The target is a copper chaperone, PCu(A)C, from an unclassified Marinobacterium, and the chain shown may be one domain of the full protein. Proteins of this family help deliver copper for the assembly of cytochrome c oxidase.

Target sequence: MKRVLIASLLLSSMAQADIEISDQRVRLVPPGQKMTGAFMNIKNTGSDLKVVSAESSISEVVELHTHIKDGEVMRMRKIPAIELPANETTVLQPGSLHVMFINLKQNLTLGQDIDLKLNFSDGSSQQLSVPVKEVMKPGMQKMAGHNDGHSDMKHGEMKHN

What does the binding site look like? Its middle is a strand surface rich in methionine and histidine: M35, H65, H67, M74, M76, H98 and M100, with V73 and I102 adding more nonpolar surface. Charged residues surround it, with R27, K34, R75, K78 and K137 positive and E63 and E72 negative. A loop running through P31, G32 and Q33 borders one side, and G95 lies in another loop.

The binder is a nanobody, a single antibody domain that reaches its target mostly through three loops, CDR1, CDR2 and CDR3. Its residues are numbered straight along the chain, not by an antibody scheme.

Starting binder: QVQLQESGGGLVQAGESLRLSCAASGGTSRVFAMGWFRQAPGKEREFVASIEIVLDNTYAMDFVKGRFTISRDNSKNTLYLQMNSLKPEDTAVYYCAANNIPRDSTRAGEYQYWGQGTQVTVSS

Backbone model:
């Protein structure tokens, strides 16, 4: 009669306490491009954890990547996991840690919601719905309306000489 | 197969400018990054500048910062290198390159597709 109500209390407290994801976005790329990246902030209020894999229906492959300084140059490489230290926010952003979509199955449109499942080292997972947005590299030091070849500043400009 | 065709090279005097172009065709939907490399006679091919088209990150070597600007047009299938304040030591064959593996965009060994090159000669 009322025995079912006790079980629901335990599920709500376990599911929401430890990982909070914010500012999630997938970078808009031109039609026909087969790759893109996703970025987010991952706040961990629990024990040390890792993202060990990711999946999405929008692409054949999803990889975890970072950029590593190597002398004067930055190298991008696949990594086996993204560390989520206890009581820290891990930032995934352009030029740093990110999720990489490879062999996209369709073109992306601005505002489209993308499914992304993050799998964690403790066997848990989190399902996200991530909007496609125009993404600029943080900390860029360019003047307003000027870019060193970044596509978002050149798109839609029809008043060229 | 991705095909790359450079143009815009030539003979110029020191202090002058050139704009190199690289037209990309065939299979470009899988291109992660495009870049410019150069090779002077008797020297190894060296990195100049690149754009990660997918992630929109740009890199350039210190020896060209402030003088060379990498960019692409609205079609996204053409890469440019604007070269200002040219010096005799910039004399080289300039190569356009593209890769389809999301790895390092600053090393020649990570690039699978190459143009035939365009000669830039800077006289004093």
């Amino acid at each position: 009669m009322k025995r079912v109500l006790i079980a629901s209390l335990l599920l709500s407290s376990m599911a929401q306490a430890d990982i909070e994801i914010s500012d999630q976005r997938v970078r808009l790329v031109p039609p026909g491009q087969k790759m893109t990246g996703a970025f987010m902030n991952i706040k961990n209020t629990g024990s040390d954890l890792k993202v060990v894999s990711a999946e999405s229906s929008i692409s054949e492959v999803v990889e975890l990547h970072t950029h590593i300084k190597d002398g004067e140059v930055m190298r991008m490489r696949k990594i086996p996991a993204i560390e989520l230290p206890a009581n820290e926010t891990t930032v995934l952003q352009p030029g740093s840690l990110h999720v990489m979509f490879i062999n996209l199955k369709q073109n992306l449109t601005l505002g489209q919601d993308i499914d992304l499942k993050l799998n964690f080292s403790d066997g848990s997972s989190q399902q996200l719905s991530v909007p496609v947005k125009e993404v600029m590299k943080p900390g860029m030091q360019k003047m307003a309306g000027h870019n060193d070849g970044h596509s978002d500043m050149k798109h839609g400009e029809m008043k060229h000489n | 197969q991705v095909q790359l065709q450079e143009s815009g090279g030539g003979l110029v005097q020191a202090g002058e400018s050139l704009r190199l172009s690289c037209a990309a065709s065939g299979g470009t939907s899988r291109v992660f990054a495009m870049g410019w490399f150069r090779q002077a006679p008797g020297k190894e091919r060296e990195f100049v500048a690149s754009i990660e088209i997918v992630l929109d990150n740009t890199y350039a070597m210190d020896f060209v910062k402030g003088r060379f600007t990498i960019s692409r047009d609205n079609s996204k299938n053409t890469l440019y290198l604007q070269m200002n304040s040219l010096k005799p030591e910039d004399t080289a064959v300039y190569y356009c390159a593209a890769n389809n593996i999301p790895r390092d965009s600053t090393r020649a060994g990570e690039y699978q597709y190459w143009g035939q090159g365009t000669q830039v000669t800077v006289s004093s």

How does this binder meet the site at the outset? In CDR1, F32 lies against the target's M35, M76 and M100. In CDR2, E52 and Y59 hydrogen-bond to H67, and L55 rests on H98. In CDR3, P102 sits among M35, H65, M100 and I102, while R103 and D104 form salt bridges with E63 and R75.

Both the structures and the verdicts here are computed; nobody has measured how tightly any of these designs binds.

## R30D, F32I and D56R

Could you say whether the binder attaches to the target better than before after R30D, F32I and D56R together? No, it is predicted to attach less well, and the baseline stays as it is.

Before the swaps, R30 lies along K34 and hydrogen-bonds to N103, F32 covers three methionines, and D56 makes only slight contact with R27. The candidate has no reliably modelled pose, so its new contacts can't be read. One possible factor is that R56 brings positive charge towards the target's own R27. With three swaps made at once, none can be singled out.

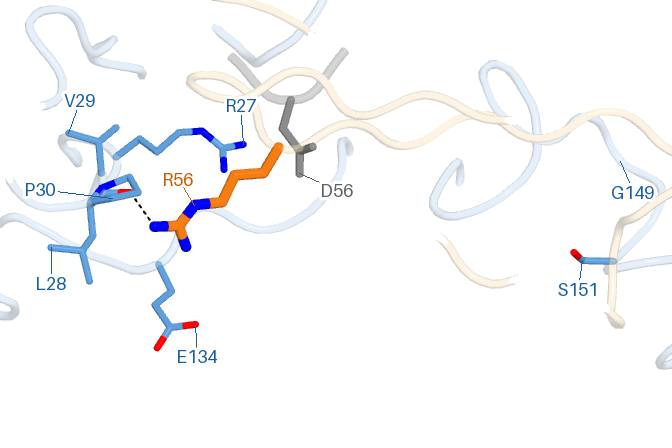
Close-up of D56R, with the old side chain in gray, the new one in orange and the target's residues in blue, among them R27, V29 and P30. The close-ups each come from a single predicted structure, whose polar contacts are dashed; the text goes by what most predictions agree on, which may be fewer bonds.

## D56A

In terms of binding, is the D56A candidate an improvement or a regression over the baseline? Neither; it is predicted to perform on par, so the baseline is kept.

D56 is a CDR2 residue at the edge of the interface, in light contact with R27. Alanine gives up the negative charge, yet it still grazes R27 and also comes near M136 and K137. Next door, the side chain of N57 picks up a hydrogen bond to the backbone of G95. The likely reading is that so light a contact leaves little to lose.

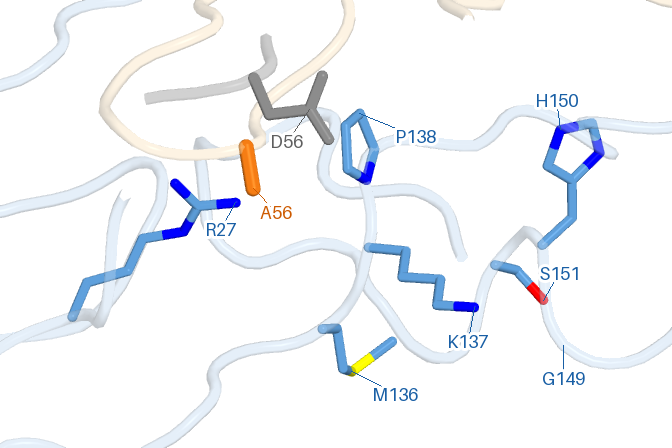
Close-up of D56A, with the target's R27, M136 and K137 among the residues drawn.

## E52D

Pick the right word for the E52D candidate's predicted binding: stronger or weaker? Weaker, and the baseline does not change.

E52 sits in CDR2 and hydrogen-bonds to H67 on the target's central surface. Aspartate carries the same negative charge on a side chain one carbon shorter. The model can't place it with confidence, so there is no dependable new contact to describe. A plausible reason is reach: the shorter acid may not extend far enough to serve H67 as glutamate does.

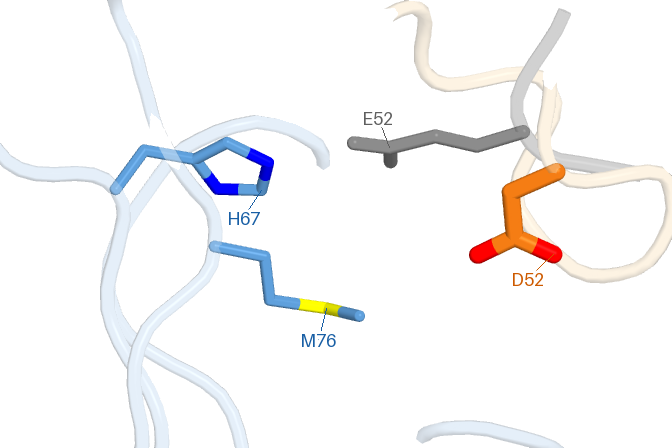
Close-up of E52D, with the target's H67 and M76 drawn.

## N57L

Does N57L affect how the binder binds the target? It seems to: predicted binding improves, and L57 is carried forward in the new baseline.

N57, in CDR2, only skims H67, P94, G95 and K137. Leucine settles firmly against P94 and G95 instead. Elsewhere, the binder's R103 now also lies along K78. Trading a polar side chain for a nonpolar one probably suits the surface around P94, and since this is a single swap, the gain belongs to it.

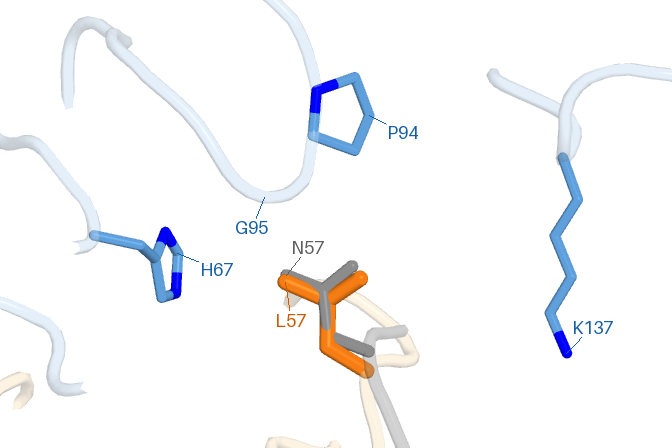
Close-up of N57L, with the target's H67, P94, G95 and K137 drawn.

## L57H

Does L57H render the binder less effective at binding the target? Yes, less effective by prediction, so L57 remains in the baseline.

Histidine at 57 keeps the contact with G95 but gives up the one with P94. The whole pose shifts too: R103 moves away from K78, while the backbone of V31 gains a hydrogen bond to Q33. That new bond does not rescue the candidate. Histidine is more polar than leucine, which probably makes it a poorer partner for P94.

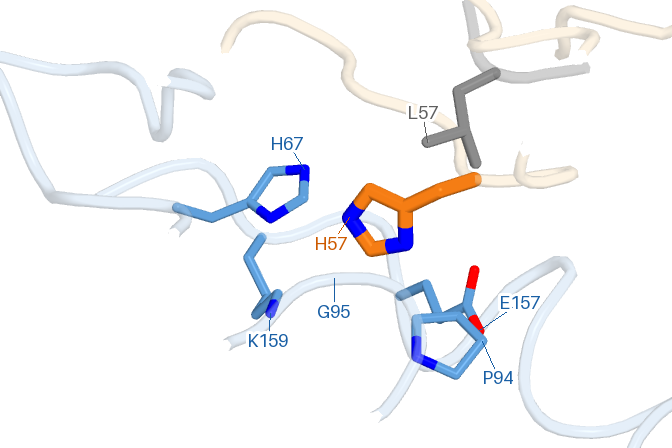
Close-up of L57H, with the target's H67, P94 and G95 among the residues drawn.

## R103L

Could you give a best estimate of whether R103L strengthens, weakens or preserves binding to the target? It weakens it, by this computed estimate, and the baseline keeps R103.

R103 is a CDR3 residue that forms a salt bridge with E63 and lies along K78, despite sharing that lysine's positive charge. Leucine has no charge to offer E63 and merely grazes M76. The backbone of V31 gains a hydrogen bond to Q33, and R107 no longer sits near the like-charged R77, but neither change makes up the difference. Losing the salt bridge is the likeliest cause.

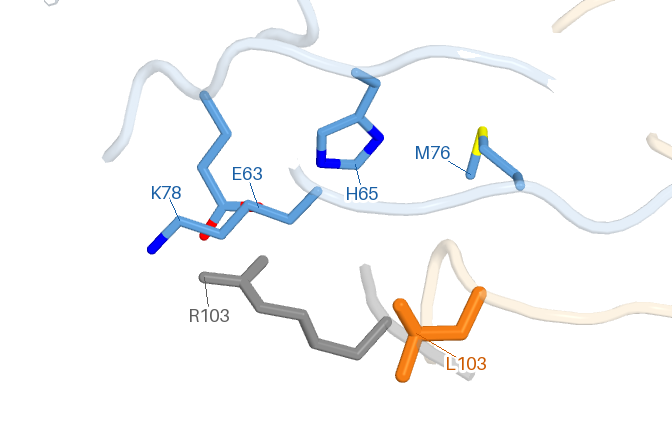
Close-up of R103L, with the target's E63, H65, M76 and K78 drawn.

## E52Y

Could you say whether after E52Y the binder attaches to the target better than before? No, it is predicted to attach far less well, and the baseline is unchanged.

In the baseline, E52 both hydrogen-bonds to H67 and rests against it. Tyrosine is bulkier and has no negative charge, and the model finds no dependable position for it. Taken with the setback for E52D, this suggests that H67 is best met by an acid of glutamate's length.

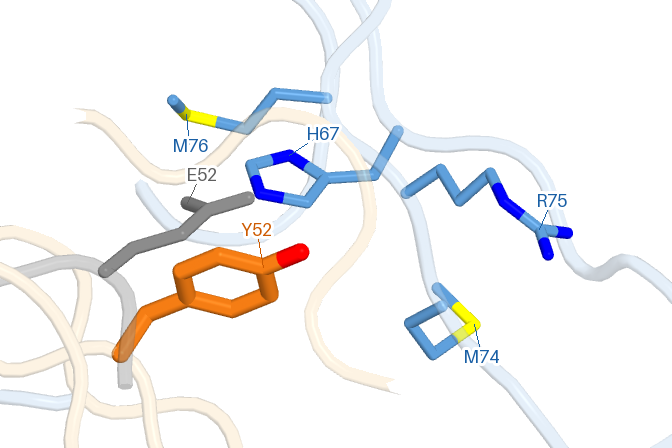
Close-up of E52Y, with the target's H67, M74, R75 and M76 drawn.

## V54S and R107L

In terms of binding, is the candidate with V54S and R107L an improvement or a regression over the baseline? A regression, and a large one by prediction; neither swap is kept.

V54, in CDR2, hydrogen-bonds through its backbone to R27 and lies against M35 and T36. Serine keeps the R27 bond and the M35 contact, adds a side-chain hydrogen bond to the backbone of M35, and loses T36. In CDR3, L107 still covers R75 and removes the crowding of R107 with R75 and R77. The pose shifts, but these contacts do not explain so steep a fall, and the two swaps can't be separated.

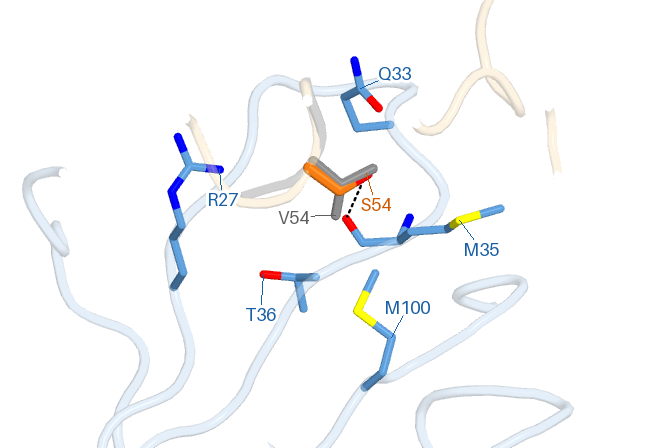
Close-up of V54S, with the old binder laid onto the new pose and the target's R27, Q33, M35, T36 and M100 drawn.

## V31R and R107K

Pick the right word for the predicted binding of the candidate with V31R and R107K: stronger or weaker? Much weaker, and the baseline holds.

V31, in CDR1, just grazes Q33. R107, in CDR3, lies along R75 with the like-charged R77 also near. Neither new side chain can be placed reliably. Lysine preserves the charge at 107, whereas R31 adds a positive charge in a loop that already faces K34, which may count against it. That remains a guess, because the swaps arrive together.

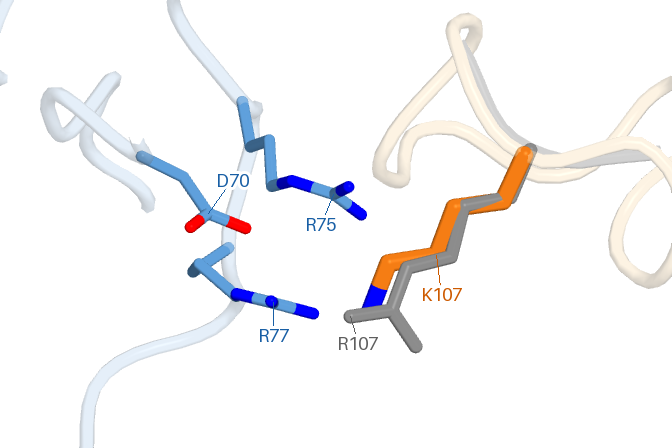
Close-up of R107K, with the variant laid onto the earlier design's pose and the target's D70, R75 and R77 drawn.

## S29L and V31L

Do S29L and V31L together affect how the binder binds the target? They seem to: predicted binding improves, and both leucines join the baseline.

S29 starts out against G32, with a backbone-to-backbone hydrogen bond to K34. L29 stays against G32, but its backbone now bonds to Q33. L31 also gains a backbone hydrogen bond to Q33, where V31 had only a passing contact. R107 no longer sits close to R77. Two larger nonpolar side chains may suit the loop around P31 and G32, though the pair can't be split into separate contributions.

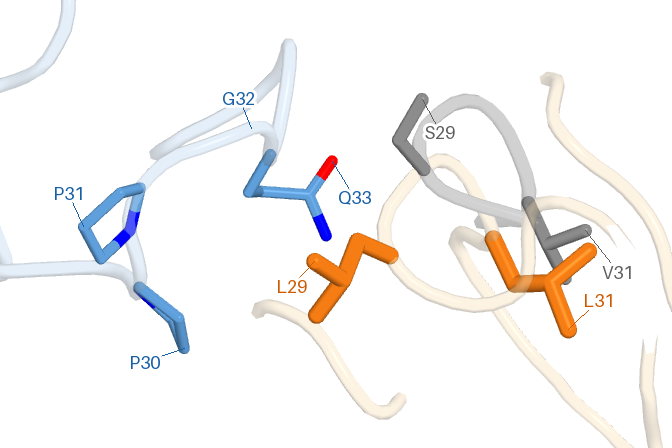
Close-up of S29L and V31L, with the target's P30, P31, G32 and Q33 drawn.

## T106A

Does T106A render the binder less effective at binding the target? No, more effective by prediction, and A106 enters the baseline.

T106 is a CDR3 residue that only skims V73 and R75, and alanine does the same. The other differences are small: D56 no longer rests on K137, and R107 is no longer close to the like-charged R75. Relief of that repulsion may help, but the contacts offer no full explanation. What can be said is that the smaller, nonpolar residue is favored here, on the evidence of a single swap.

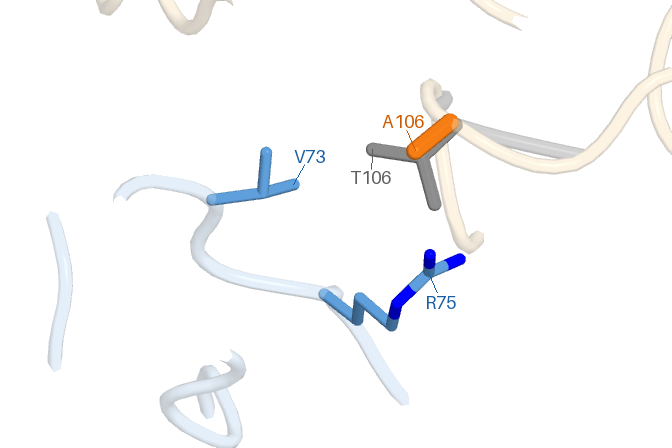
Close-up of T106A, with the target's V73 and R75 drawn.

## L55F, Y59M and I101T

Could you give a best estimate of whether L55F, Y59M and I101T together strengthen, weaken or preserve binding to the target? They strengthen it, by this computed estimate, and all three move into the baseline.

The clearest change is in CDR2. L55 touches H98 and M100, while F55 reaches those two and also R27, T36, G37, F39 and M76. M59 keeps Y59's contacts with V73 and M74 but gives up its hydrogen bond to H67. L57 turns from P94 towards H67 and M74. Residue 101 has no steady contact before or after. The broad nonpolar ring of F55 is the likeliest contributor, though no single swap is isolated.

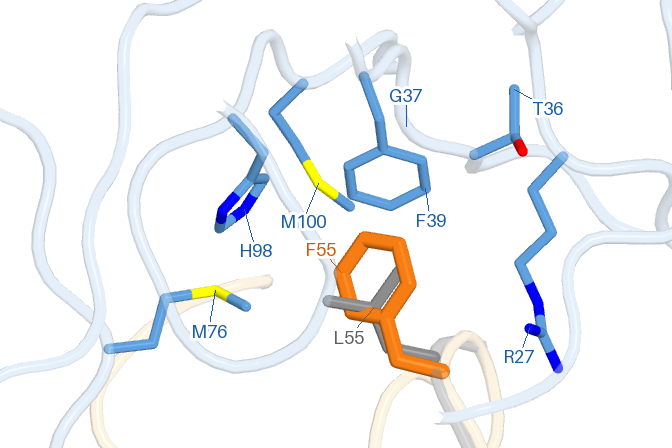
Close-up of L55F, with the target's R27, T36, G37, F39, M76, H98 and M100 drawn.

## E52R and F55P

Could you say whether the binder attaches to the target better than before after E52R and F55P? No, it is predicted to attach far less well, and the baseline keeps E52 and F55.

E52 is the partner of H67, and F55 spreads across seven target residues. The candidate replaces an acid with a base and a large aromatic ring with a small proline, and neither newcomer has a trustworthy modelled position. Losing both the acid and the ring plausibly accounts for the fall, but how much each matters is unknown.

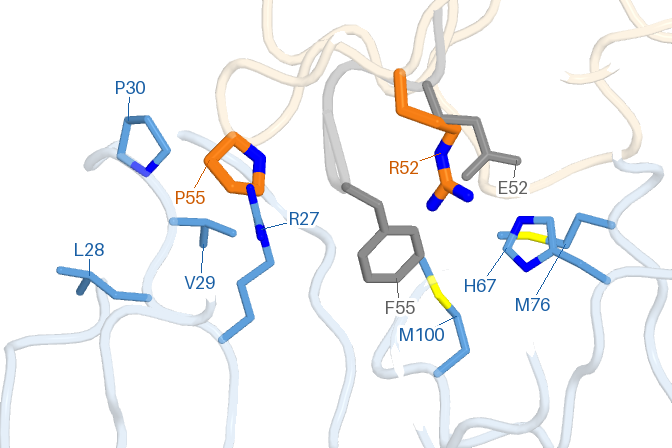
Close-up of F55P and E52R, with the variant laid onto the earlier design's pose and the target's R27, H67, M76 and M100 among the residues drawn.

## F32M

In terms of binding, is the F32M candidate an improvement or a regression over the baseline? A regression, again a large one by prediction, so F32 stays.

M32 touches the same three methionines as F32: M35, M76 and M100. The losses appear around it. R103 drops its salt bridge with E63, F55 leaves R27, and L57 leaves M74. In exchange, E52 touches M76 and V54 touches Q33. Methionine is nonpolar but lacks an aromatic ring, and that ring may be what the position needs.

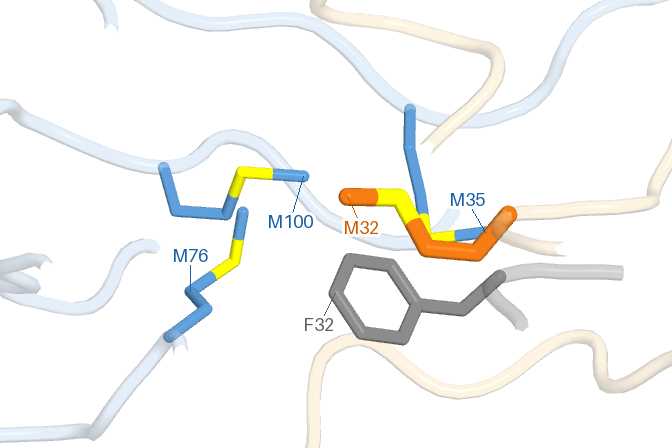
Close-up of F32M, with the target's M35, M76 and M100 drawn.

## L29N, E52S and D104Y

Pick the right word for the predicted binding of the candidate with L29N, E52S and D104Y: stronger or weaker? Far weaker, and the baseline stands.

N29 touches G32 and K34 but loses the backbone bond to Q33. S52 has no steady contact, so H67 loses its acid partner. Y104 gives up the salt bridge with R75 and the backbone pairing with M76, pairing with M74 instead. As the pose shifts, D56 gains a salt bridge with R27, but F32 leaves M100 and F47 leaves V73. The loss of two acidic side chains is a reasonable suspect, with the shares unresolved.

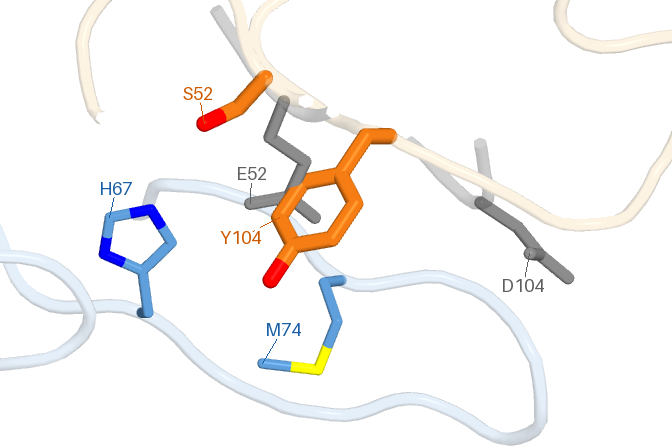
Close-up of D104Y and E52S, with the old binder laid onto the new pose and the target's H67 and M74 drawn.

## F55Y, M59L and R103K

Do F55Y, M59L and R103K together affect how the binder binds the target? They seem to: predicted binding weakens greatly, and none is carried forward.

Y55 gains a hydrogen bond to H98 and touches H67, but loses R27, T36 and M76. L59 holds M74 and lets go of V73. K103 keeps the positive charge, yet the salt bridge with E63 is gone and only a faint contact with M76 remains. D104 also loses its backbone pairing with M76. The missing salt bridge is a likely part of the cause, though the three swaps can't be told apart.

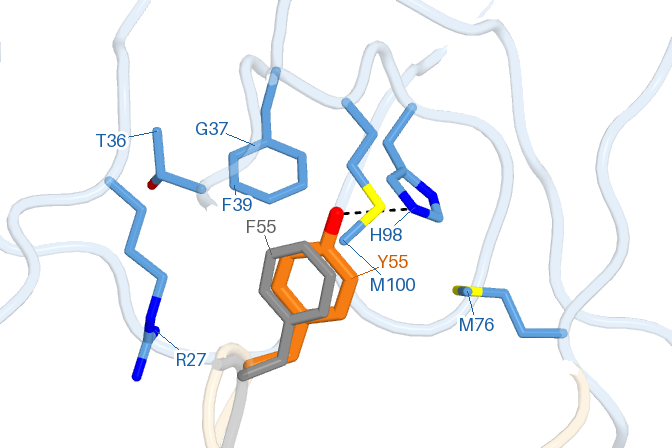
Close-up of F55Y, with the target's R27, T36, G37, F39, M76, H98 and M100 drawn.

## L31F, V54D and L57N

Do L31F, V54D and L57N render the binder less effective at binding the target? Yes, far less effective by prediction, and the baseline is retained.

F31 has no steady contact, and L29 beside it loses both G32 and Q33. D54 hydrogen-bonds to Q33 but gives up M35 and the backbone bond to R27. N57 only skims H67, where L57 rests on H67 and M74. The pose shifts, and F32 leaves M100. Polar side chains at 54 and 57 probably fit this largely nonpolar surface poorly, though the swaps are not tested separately here.

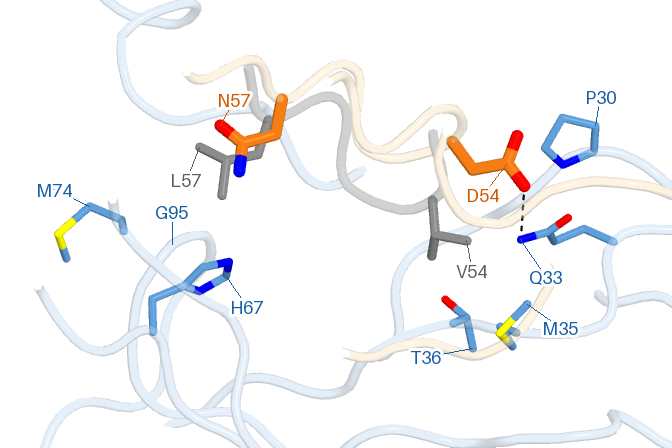
Close-up of V54D and L57N, with the target's Q33, M35, T36, H67 and M74 among the residues drawn.

## The overall best

Which design comes out on top? It is the baseline that carries S29L, V31L, L55F, N57L, Y59M, I101T and T106A, predicted to bind far better than the starting binder.

Final binder: QVQLQESGGGLVQAGESLRLSCAASGGTLRLFAMGWFRQAPGKEREFVASIEIVFDLTMAMDFVKGRFTISRDNSKNTLYLQMNSLKPEDTAVYYCAANNTPRDSARAGEYQYWGQGTQVTVSS

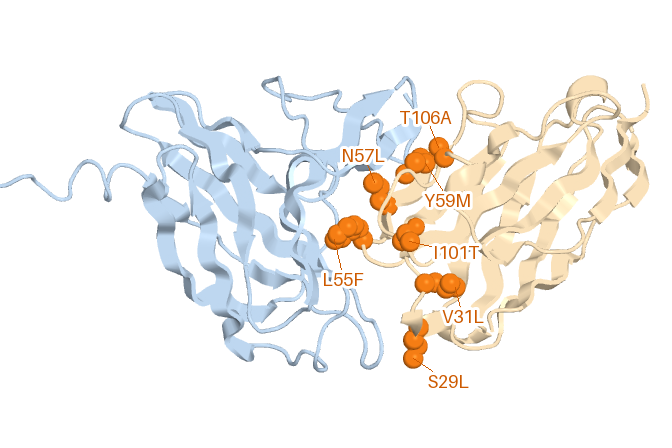
The whole final complex, with the target in pale blue, the binder in pale orange and the side chains that differ from the start shown as orange spheres.

What, then, does this target want from a binder? The predictions favor a nonpolar center framed by well-placed charges.

At the center, position 32 favors phenylalanine against M35, M76 and M100; even methionine, tried alone, falls far short. Position 55 also appears to favor phenylalanine, which spans the surface from R27 to M100, although every swap there comes with others. Position 57 favors leucine: asparagine and histidine each do worse in single-swap comparisons. P102 sits among M35, H65, M100 and I102 and is never varied, so it is best left alone.

Among the charges, position 52 wants glutamate for H67. Aspartate and tyrosine each fail alone, and arginine and serine fail in company. Position 103 wants arginine for E63, since leucine fails alone and lysine fails within a group. D104, which pairs with R75, looks worth keeping, on less certain evidence.

At the edges, leucines at 29 and 31 help as a pair, and alanine at 106 helps alone. Valine at 54 seems safer than serine or aspartate, though neither is tested alone. Position 56 tolerates alanine.

What is best avoided? The predictions disfavor shortening or replacing the acid at 52, removing the arginine at 103, and putting polar side chains at 57. Extra positive charge near R27 or K34 also looks risky, but that rests only on swaps made in groups.